# Nanobody substitutions against the lineage-specific thermal regulator protein

Target, the lineage-specific thermal regulator protein: MPTKRQDSDRVALLQGTLDLLILKTLVLGPHHGQGMARTIQRQSEDAFSVDHGSLYLALQRLEDKGWITGRWGASENNRRARFYTLTRQGRAQLGEKATEWRKLARAIALILGPELGEAD

Starting nanobody (the binder), numbered sequentially along the chain: QVQLQESGGGLVQAGGSLRLSCAASGYTDSLDLMGWYRQAPGKEREFVAAISRSGRTYYADSVKGRFTISRDNAKNTVYLQMNSLKPEDTAVYYCAAFRFDDYDEEYWGQGTQVTVSS

A model of the two together, with the target as the first chain:
């Protein structure tokens, strides 16, 4: 029986969050766009839905900033995949953005506190 | 194997309007994104606007509120309505189409000149 995920069950991606996730995915090595979307969805246990248009435009924006660089892979029947690599500047930006996110997450967690039944 | 045919470029005075069209032919099934980029002399090609297969639109900040992109999915054609044109909009406008299957396929048109005179 197919399980249909409703849009209301997915976490909305804030504008800067997609950039952070793309940069993080590239830490382990080069990656093409379709693979990045699947990796983000898998590692978030399908909490995020990554739209192809949003992903492609984010990749263009990050490349324009010099945070990633793209190269075309081998061609097959006039088709090829573009692979992206994290630059030194991109690694610095990932570190900065991850630090900012962690501070925010910690601050929110402190305010929310433990939930009822957190002894579970 | 997608071919893109632009039309609608030309000369227009500042404040005027133009409508660009781009028809895609060939293996057009599952084109995910179609849009427009532009390149002014001596500058890098820049994003202008795009529309997804589902109708979601994207715009560069410099054109928001003046340009409107639309798509006829049955014809695999996109349109760019350009209003309130400024001399800085002068560029060659390229249609682009993208497919994100097992490969990242990019297809580009030949470009159409848009010239906005003061």
């Amino acid at each position: 029986m197919p399980t249909k995920r409703q849009d209301s069950d997915r976490v909305a991606l804030l504008q800067g969050t997609l950039d952070l996730l793309i940069l993080k995915t590239l830490v382990l090595g080069p990656h093409h766009g379709q693979g990045m979307a699947r990796t983000i969805q898998r590692q978030s246990e399908d909490a995020f839905s990554v739209d192809h248009g949003s992903l492609y435009l984010a990749l263009q924006r990050l490349e324009d900033k010099g945070w990633i660089t793209g190269r075309w892979g081998a061609s097959e029947n006039n088709r090829r995949a573009r692979f992206y690599t994290l630059t030194r500047q991109g690694r610095a930006q990932l570190g900065e953005k991850a630090t900012e996110w962690r501070k925010l997450a910690r601050a929110i967690a402190l305010i929310l506190g433990p939930e009822l039944g957190e002894a579970d | 194997q997608v071919q893109l045919q632009e039309s609608g470029g030309g000369l227009v005075q500042a404040g005027g309007s133009l409508r660009l069209s781009c028809a895609a032919s060939g293996y057009t099934d599952s084109l995910d994104l179609m849009g427009w980029y532009r390149q002014a002399p001596g500058k890098e090609r820049e994003f202008v606007a795009a529309i997804s297969r589902s109708g979601r639109t994207y715009y560069a900040d410099s054109v928001k509120g003046r340009f409107t992109i639309s798509r006829d999915n049955a014809k695999n054609t996109v349109y760019l309505q350009m209003n309130s044109l400024k001399p800085e909009d002068t560029a060659v406008y390229y249609c682009a189409a993208f497919r994100f299957d097992d490969y990242d396929e990019e297809y580009w048109g030949q470009g159409t000149q848009v010239t906005v005179s003061s």

All structures and binding outcomes here were predicted by computation, and none was measured.

1. Y103E changed a CDR3 tyrosine that hydrogen-bonded to target Glu76 and lay against target Arg79 and Arg80. Computed binding went down, and the starting design remained the running best. The variant could not be placed reliably on the target. A glutamate might seem to suit the arginines, but it probably gave up useful ring surface and brought a like charge near Glu76.

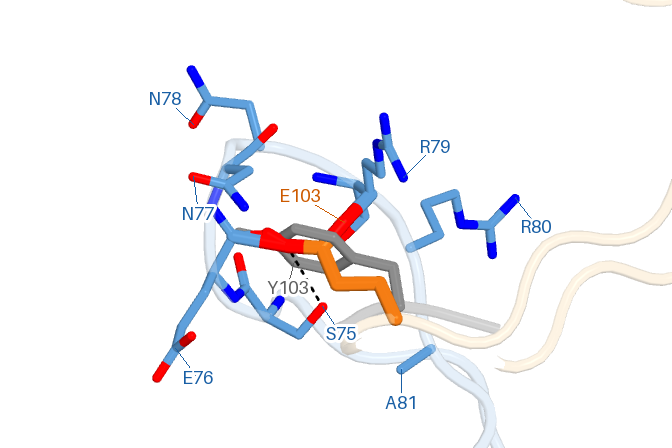
Y103E beside target Glu76, Arg79 and Arg80, with the old side chain gray, the new one orange and target residues blue. Only one of the repeated predictions is pictured each time, with dashes for its possible hydrogen bonds; the text goes by what most predictions agree on, which may be fewer bonds.

2. F98L/D104W altered CDR3, where Phe98 touched target Tyr56. Asp104 sat against target Trp72 and Ala81 and hydrogen-bonded to the backbones of target Arg80 and Arg82. The pair was predicted to stabilize the complex and became the running best. Leu98 still met Tyr56, while Trp104 occupied a different patch, formed by target Gly33, Gln34, His52, Leu55 and Tyr56. Binder Arg56 also gained a salt bridge to target Asp51, and binder Phe100 reached target Gly53. Burial of the large indole plausibly helped, although neither substitution was tested alone.

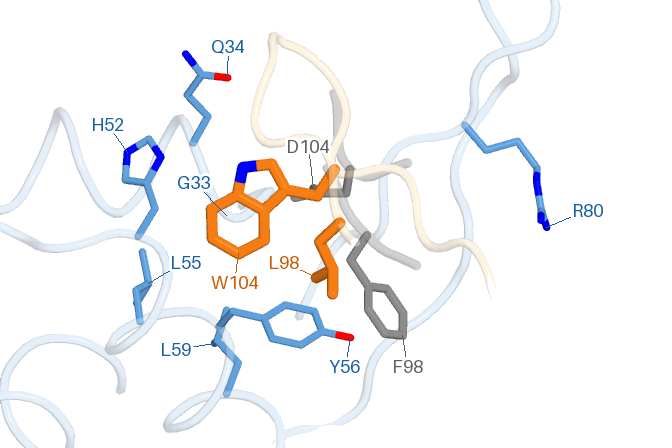
F98L/D104W with target Gly33, Gln34, His52, Leu55 and Tyr56.

3. L33F/R56N/D102E spanned all three CDRs. Leu33 only grazed target Gly53 and Tyr56, Arg56 had its salt bridge to target Asp51, and Asp102 brushed target His32 and Gln34. This variant was predicted to bind more tightly and was carried forward. Phe33 lay against Gly53, Tyr56 and Leu57 of the target, and the longer Glu102 formed a salt bridge with target Arg38. Asn56 kept only marginal contact with Asp51, while binder Tyr58 gained packing there and lost it at target Ser54. The fuller CDR1 contact and the new ion pair together may have outweighed the lost bridge.

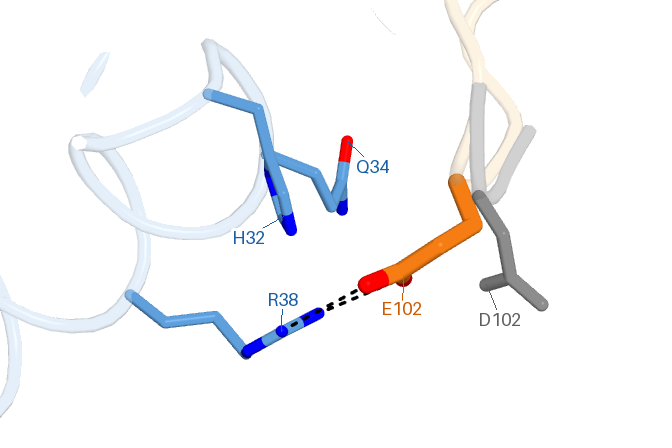
D102E with target His32, Gln34 and Arg38.

4. F100Y added a hydroxyl to a CDR3 ring that rested on target His52, Gly53 and Tyr56. The result was a large predicted loss, and Phe100 stayed. Tyr100 retained contact only with His52. The site probably had no room or partner for the hydroxyl, so the ring moved off Gly53 and Tyr56.

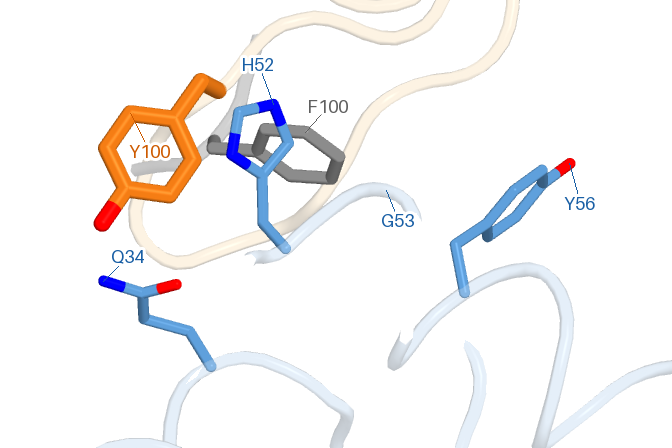
F100Y with target His52, Gly53 and Tyr56.

5. E102P replaced the CDR3 glutamate paired with target Arg38. Computed binding fell sharply, leaving the running best unchanged. Pro102 made a backbone hydrogen bond to target Gln34, but the salt bridge was gone. Binder Trp104 picked up target Leu59 while losing its hydrogen bond to Gln34, and binder Tyr58 lost its packing against target Asp51. The missing charge probably mattered, perhaps compounded by proline's constraint on the loop.

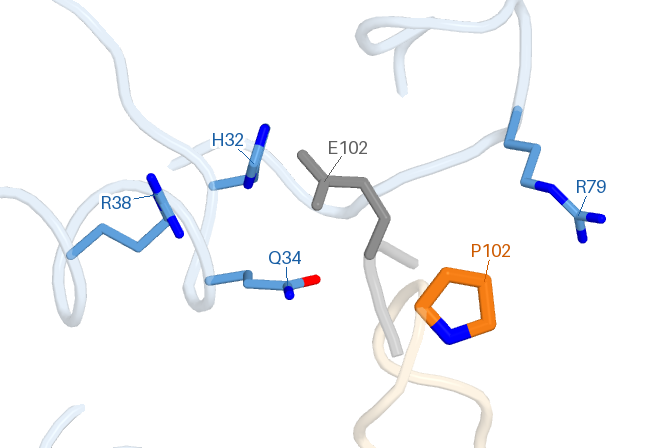
E102P with target His32, Gln34, Arg38 and Arg79.

6. R99D reversed the charge of a CDR3 residue that had no persistent contact with the target. It was predicted to be advantageous, and the variant became the running best. Asp99 made no persistent contact either, so direct contacts did not explain the gain. A more negative loop may have suited the region around target Arg38 and Arg79, or the loop's preferred shape may have changed.

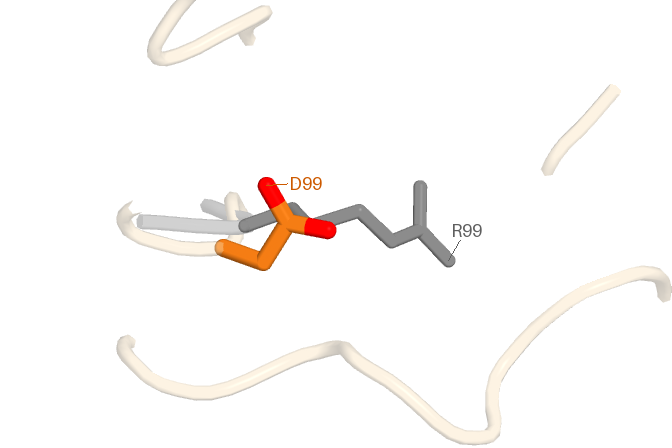
R99D, with no target residue close enough to be drawn.

7. Y58F/D101N made two conservative changes. Tyr58 in CDR2 hydrogen-bonded to target Asp51 and lay against it and target Gly53 and Leu57, while Asp101 in CDR3 formed a salt bridge with target Arg79. Together they were predicted to destabilize the complex greatly and were dropped. Phe58 touched target Gly53, Ser54 and Leu57 but no longer Asp51, and Asn101 merely skimmed target Gln34. Binder Glu102 also lost a hydrogen bond to target His32. Each substitution preserved approximate shape while removing a polar link, and either could have caused the loss.

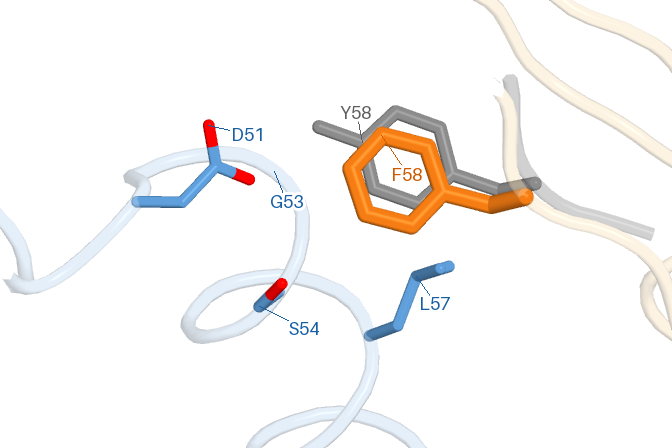
Y58F with target Asp51, Gly53, Ser54 and Leu57.

8. D101E/E106Q lengthened the CDR3 acid paired with target Arg79 and neutralized Glu106, which touched and hydrogen-bonded to target Tyr56. The variant was predicted to bind much more weakly and was not kept. Gln106 preserved both interactions, but Glu101 left Arg79 and only grazed target Gln34. Binder Glu102 lost a hydrogen bond to target His32 and its bridge to target Arg38, and binder Glu105 lost its bridge to Arg79. The extra length at 101 may have upset this network, though the lost charge at 106 could also have contributed.

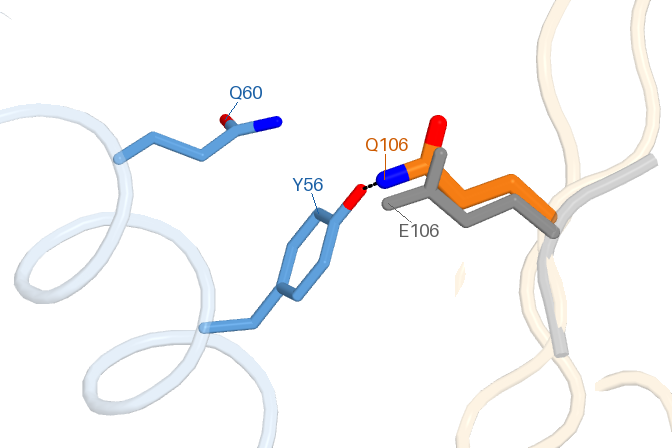
E106Q with target Tyr56 and Gln60.

9. Y58A/L98F/Y103N changed Tyr58, which met target Asp51, Gly53 and Leu57; Leu98, which touched target Tyr56; and Tyr103, which lay along target Arg79, Arg80 and Ala81. Computed binding dropped steeply, so the running best stood. No dependable binding arrangement emerged. Removing both tyrosine rings seemed the likelier cause, since the starting design had accommodated Phe98, but the effects could not be separated.

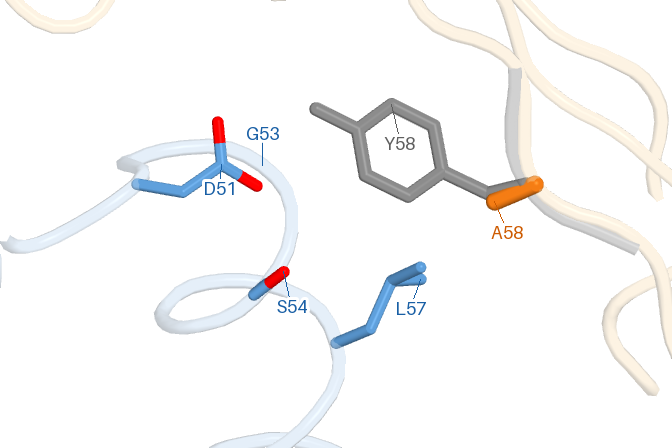
Y58A overlaid on the earlier design's pose, with target Asp51, Gly53, Ser54 and Leu57.

10. F33M put a flexible side chain in place of the CDR1 ring covering target Gly53, Tyr56 and Leu57. This was predicted to be highly damaging, and Phe33 was retained. Met33 reached Gly53 and Tyr56 but missed Leu57, as the earlier leucine had. Hydrophobicity alone was apparently insufficient, and a broad, rigid ring probably spanned this stretch of helix better.

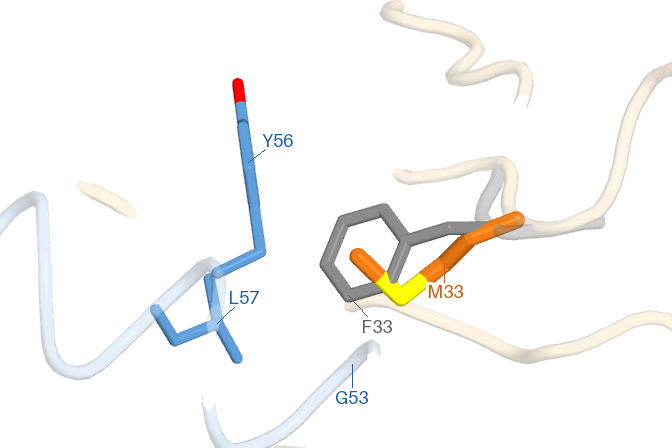
F33M with target Gly53, Tyr56 and Leu57.

11. Y58R/L98Y/F100E introduced charged or polar groups at Tyr58, beside target Asp51, Gly53 and Leu57; Leu98, beside target Tyr56; and Phe100, over target His52, Gly53 and Tyr56. A large predicted loss followed, and none was adopted. The variant had no well-defined position on the target. Arg58 could in principle have paired with Asp51, but putting charges where two rings had covered the helix was probably too costly.

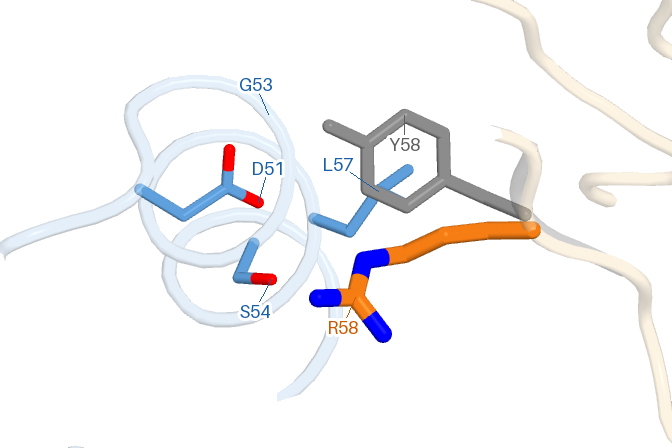
Y58R overlaid on the earlier design's pose, with target Asp51, Gly53, Ser54 and Leu57.

12. L98F/E102D/W104D restored three starting residues in CDR3. Leu98 touched target Tyr56, and Glu102 engaged target His32 and Arg38. Trp104 hydrogen-bonded to target Gln34 within the patch running from Gly33 to His52, Leu55 and Tyr56. The reversion was predicted to destabilize the complex severely and was discarded. The binder's placement became uncertain, probably through losing the indole and shortening the acid that reached Arg38. These residues had all belonged to a modelled interface at the start, so their effects apparently depended on the surrounding sequence.

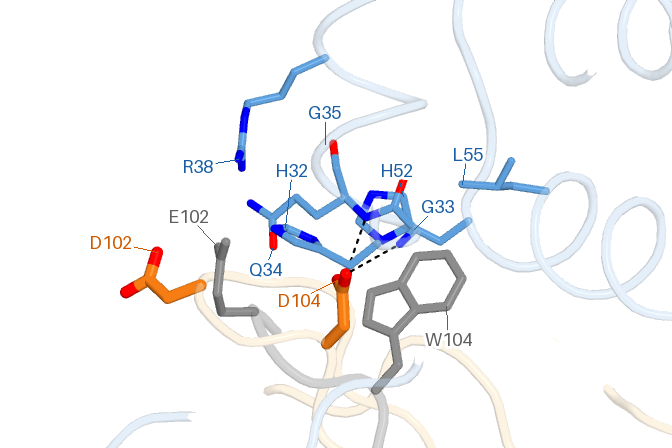
E102D/W104D with target His32, Gly33, Gln34, Arg38, His52 and Leu55.

13. W104S/E106I exchanged the tryptophan lodged among target Gly33, Gln34, His52, Leu55 and Tyr56, along with the glutamate hydrogen-bonded to that tyrosine. Computed binding went down a long way, and the running best held. No reliable complex was obtained. Serine could fill little of the indole's space and isoleucine had no side-chain hydrogen-bond acceptor, so both may have contributed.

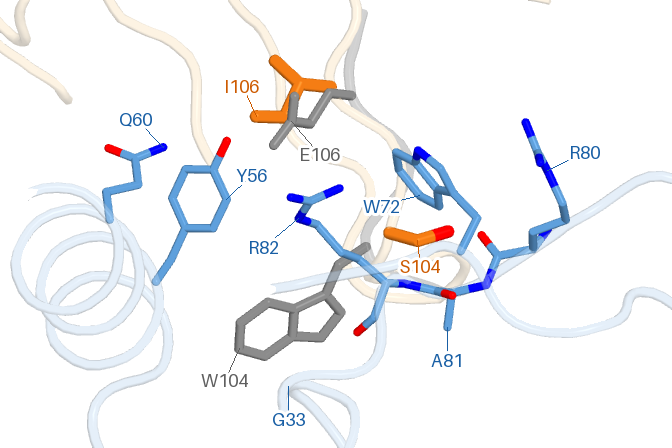
W104S/E106I overlaid on the earlier design's pose, with target Gly33, Tyr56, Gln60, Trp72 and Arg80.

14. E102V placed a branched hydrophobic residue where glutamate hydrogen-bonded to target His32, including through the backbone, and paired with target Arg38. The variant was predicted to bind far more weakly, so Glu102 remained. Val102 found no lasting partner, and binder Trp104 again lost its hydrogen bond to target Gln34. Taken with the proline result, this suggested that the glutamate both supplied a useful charge and helped position the loop.

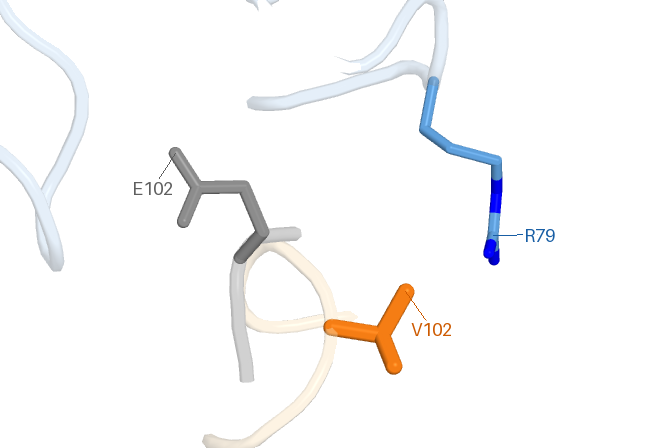
E102V with target Arg79, the earlier binder overlaid on the variant's pose.

15. F33Q/D101L made the ring over target Gly53, Tyr56 and Leu57 into an amide, and the acid paired with target Arg79 into a hydrophobe. The combination was predicted to be very damaging and was set aside. Its position on the target was unresolved. Each substitution appeared to oppose the local chemistry, with a polar group facing a largely nonpolar patch and a leucine facing an arginine.

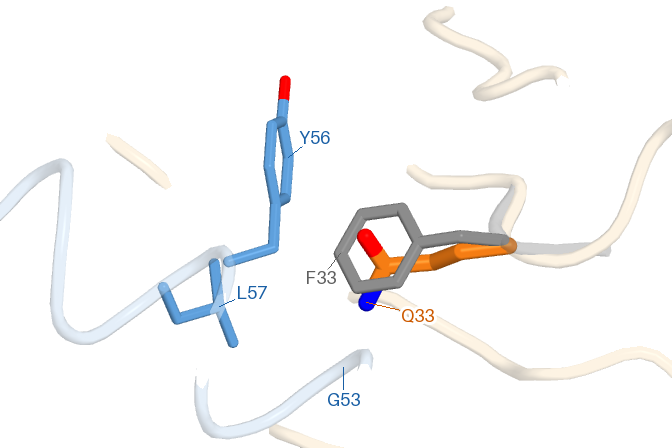
F33Q overlaid on the earlier design's pose, with target Gly53, Tyr56 and Leu57.

16. Y58H/L98I/F100L reshaped the residues along one target helix: Tyr58 at target Asp51, Gly53 and Leu57, Leu98 at Tyr56, and Phe100 at His52, Gly53 and Tyr56. The predicted loss was large, and the running best was kept. No trustworthy set of contacts could be assigned. Shorter side chains at 58 and 100 and altered branching at 98 may together have spoiled a close fit.

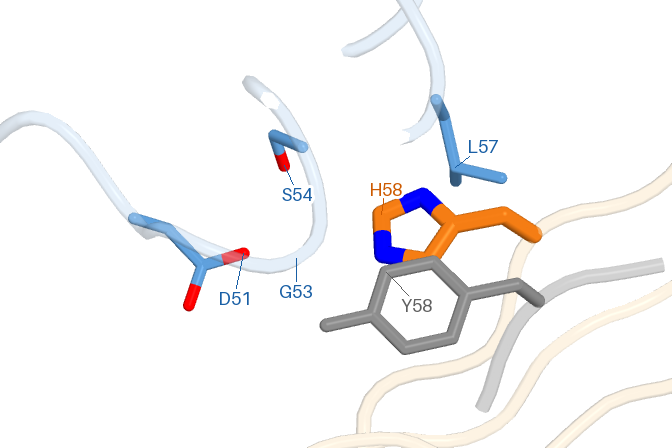
Y58H with target Asp51, Gly53, Ser54 and Leu57.

17. F100M/D101S/Y103F changed CDR3 at Phe100, over target His52, Gly53 and Tyr56; Asp101, paired with target Arg79; and Tyr103, along target Arg79, Arg80 and Ala81. Computed binding fell heavily, and the variant was not carried forward. It settled into no convincing orientation. Losing the ring at 100 and the charge at 101 offered plausible reasons, and the role of the Tyr103 hydroxyl remained open.

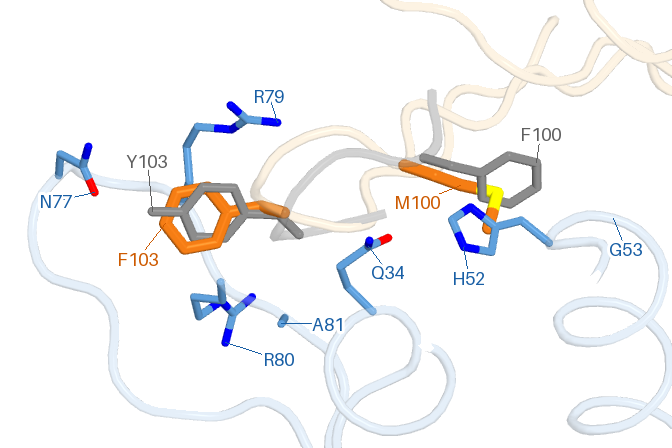
F100M/Y103F overlaid on the earlier design's pose, with target His52, Gly53, Arg79, Arg80 and Ala81.

The best design overall was variant 6, which carried L33F/R56N/F98L/R99D/D102E/D104W. It had a confidently modelled interface and was predicted to bind much more tightly than the starting nanobody.

Its sequence: QVQLQESGGGLVQAGGSLRLSCAASGYTDSLDFMGWYRQAPGKEREFVAAISRSGNTYYADSVKGRFTISRDNAKNTVYLQMNSLKPEDTAVYYCAALDFDEYWEEYWGQGTQVTVSS

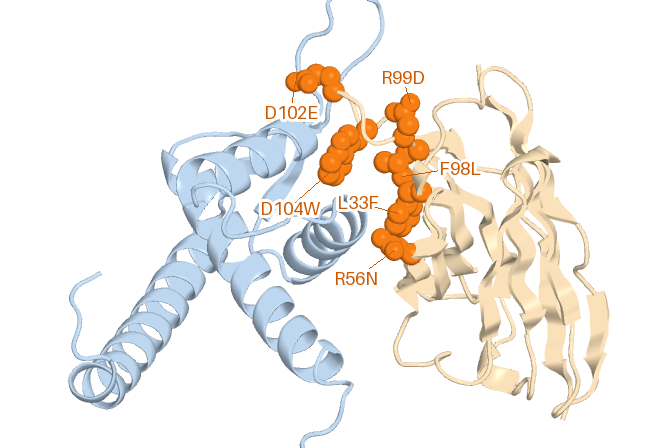
The whole final complex, with the target pale blue, the binder pale orange and side chains that differ from the start as orange spheres.

Against this target, the predictions favored close, mostly aromatic coverage of the helix from His52 to Leu57. On the binder, that meant phenylalanine at 33 and 100, each supported by a single substitution, and tryptophan at 104, reaching across to target Gly33 and Gln34. Binder Leu98 and Glu106 met target Tyr56, and binder Tyr58 combined packing with a hydrogen bond to target Asp51, although these positions, like 104, were only changed alongside others. In the framework, Tyr37 hydrogen-bonded to target Gln60, Phe47 touched target Leu57, and Glu44 sat near the like charge of target Asp64; none of these was varied.

Around that core, the predictions favored an acidic CDR3 with side chains of suitable length: Glu102 for target His32 and Arg38, Asp101 and Glu105 for target Arg79, and Asp rather than Arg at the non-contacting position 99. Position 103 did better with tyrosine along target Arg79 and Arg80 than with another acid. The changes to avoid, on this computed evidence, were shrinking the aromatic residues, adding a hydroxyl at 100, removing the charge at 102, and assuming that a conservative substitution would preserve the loop's polar network.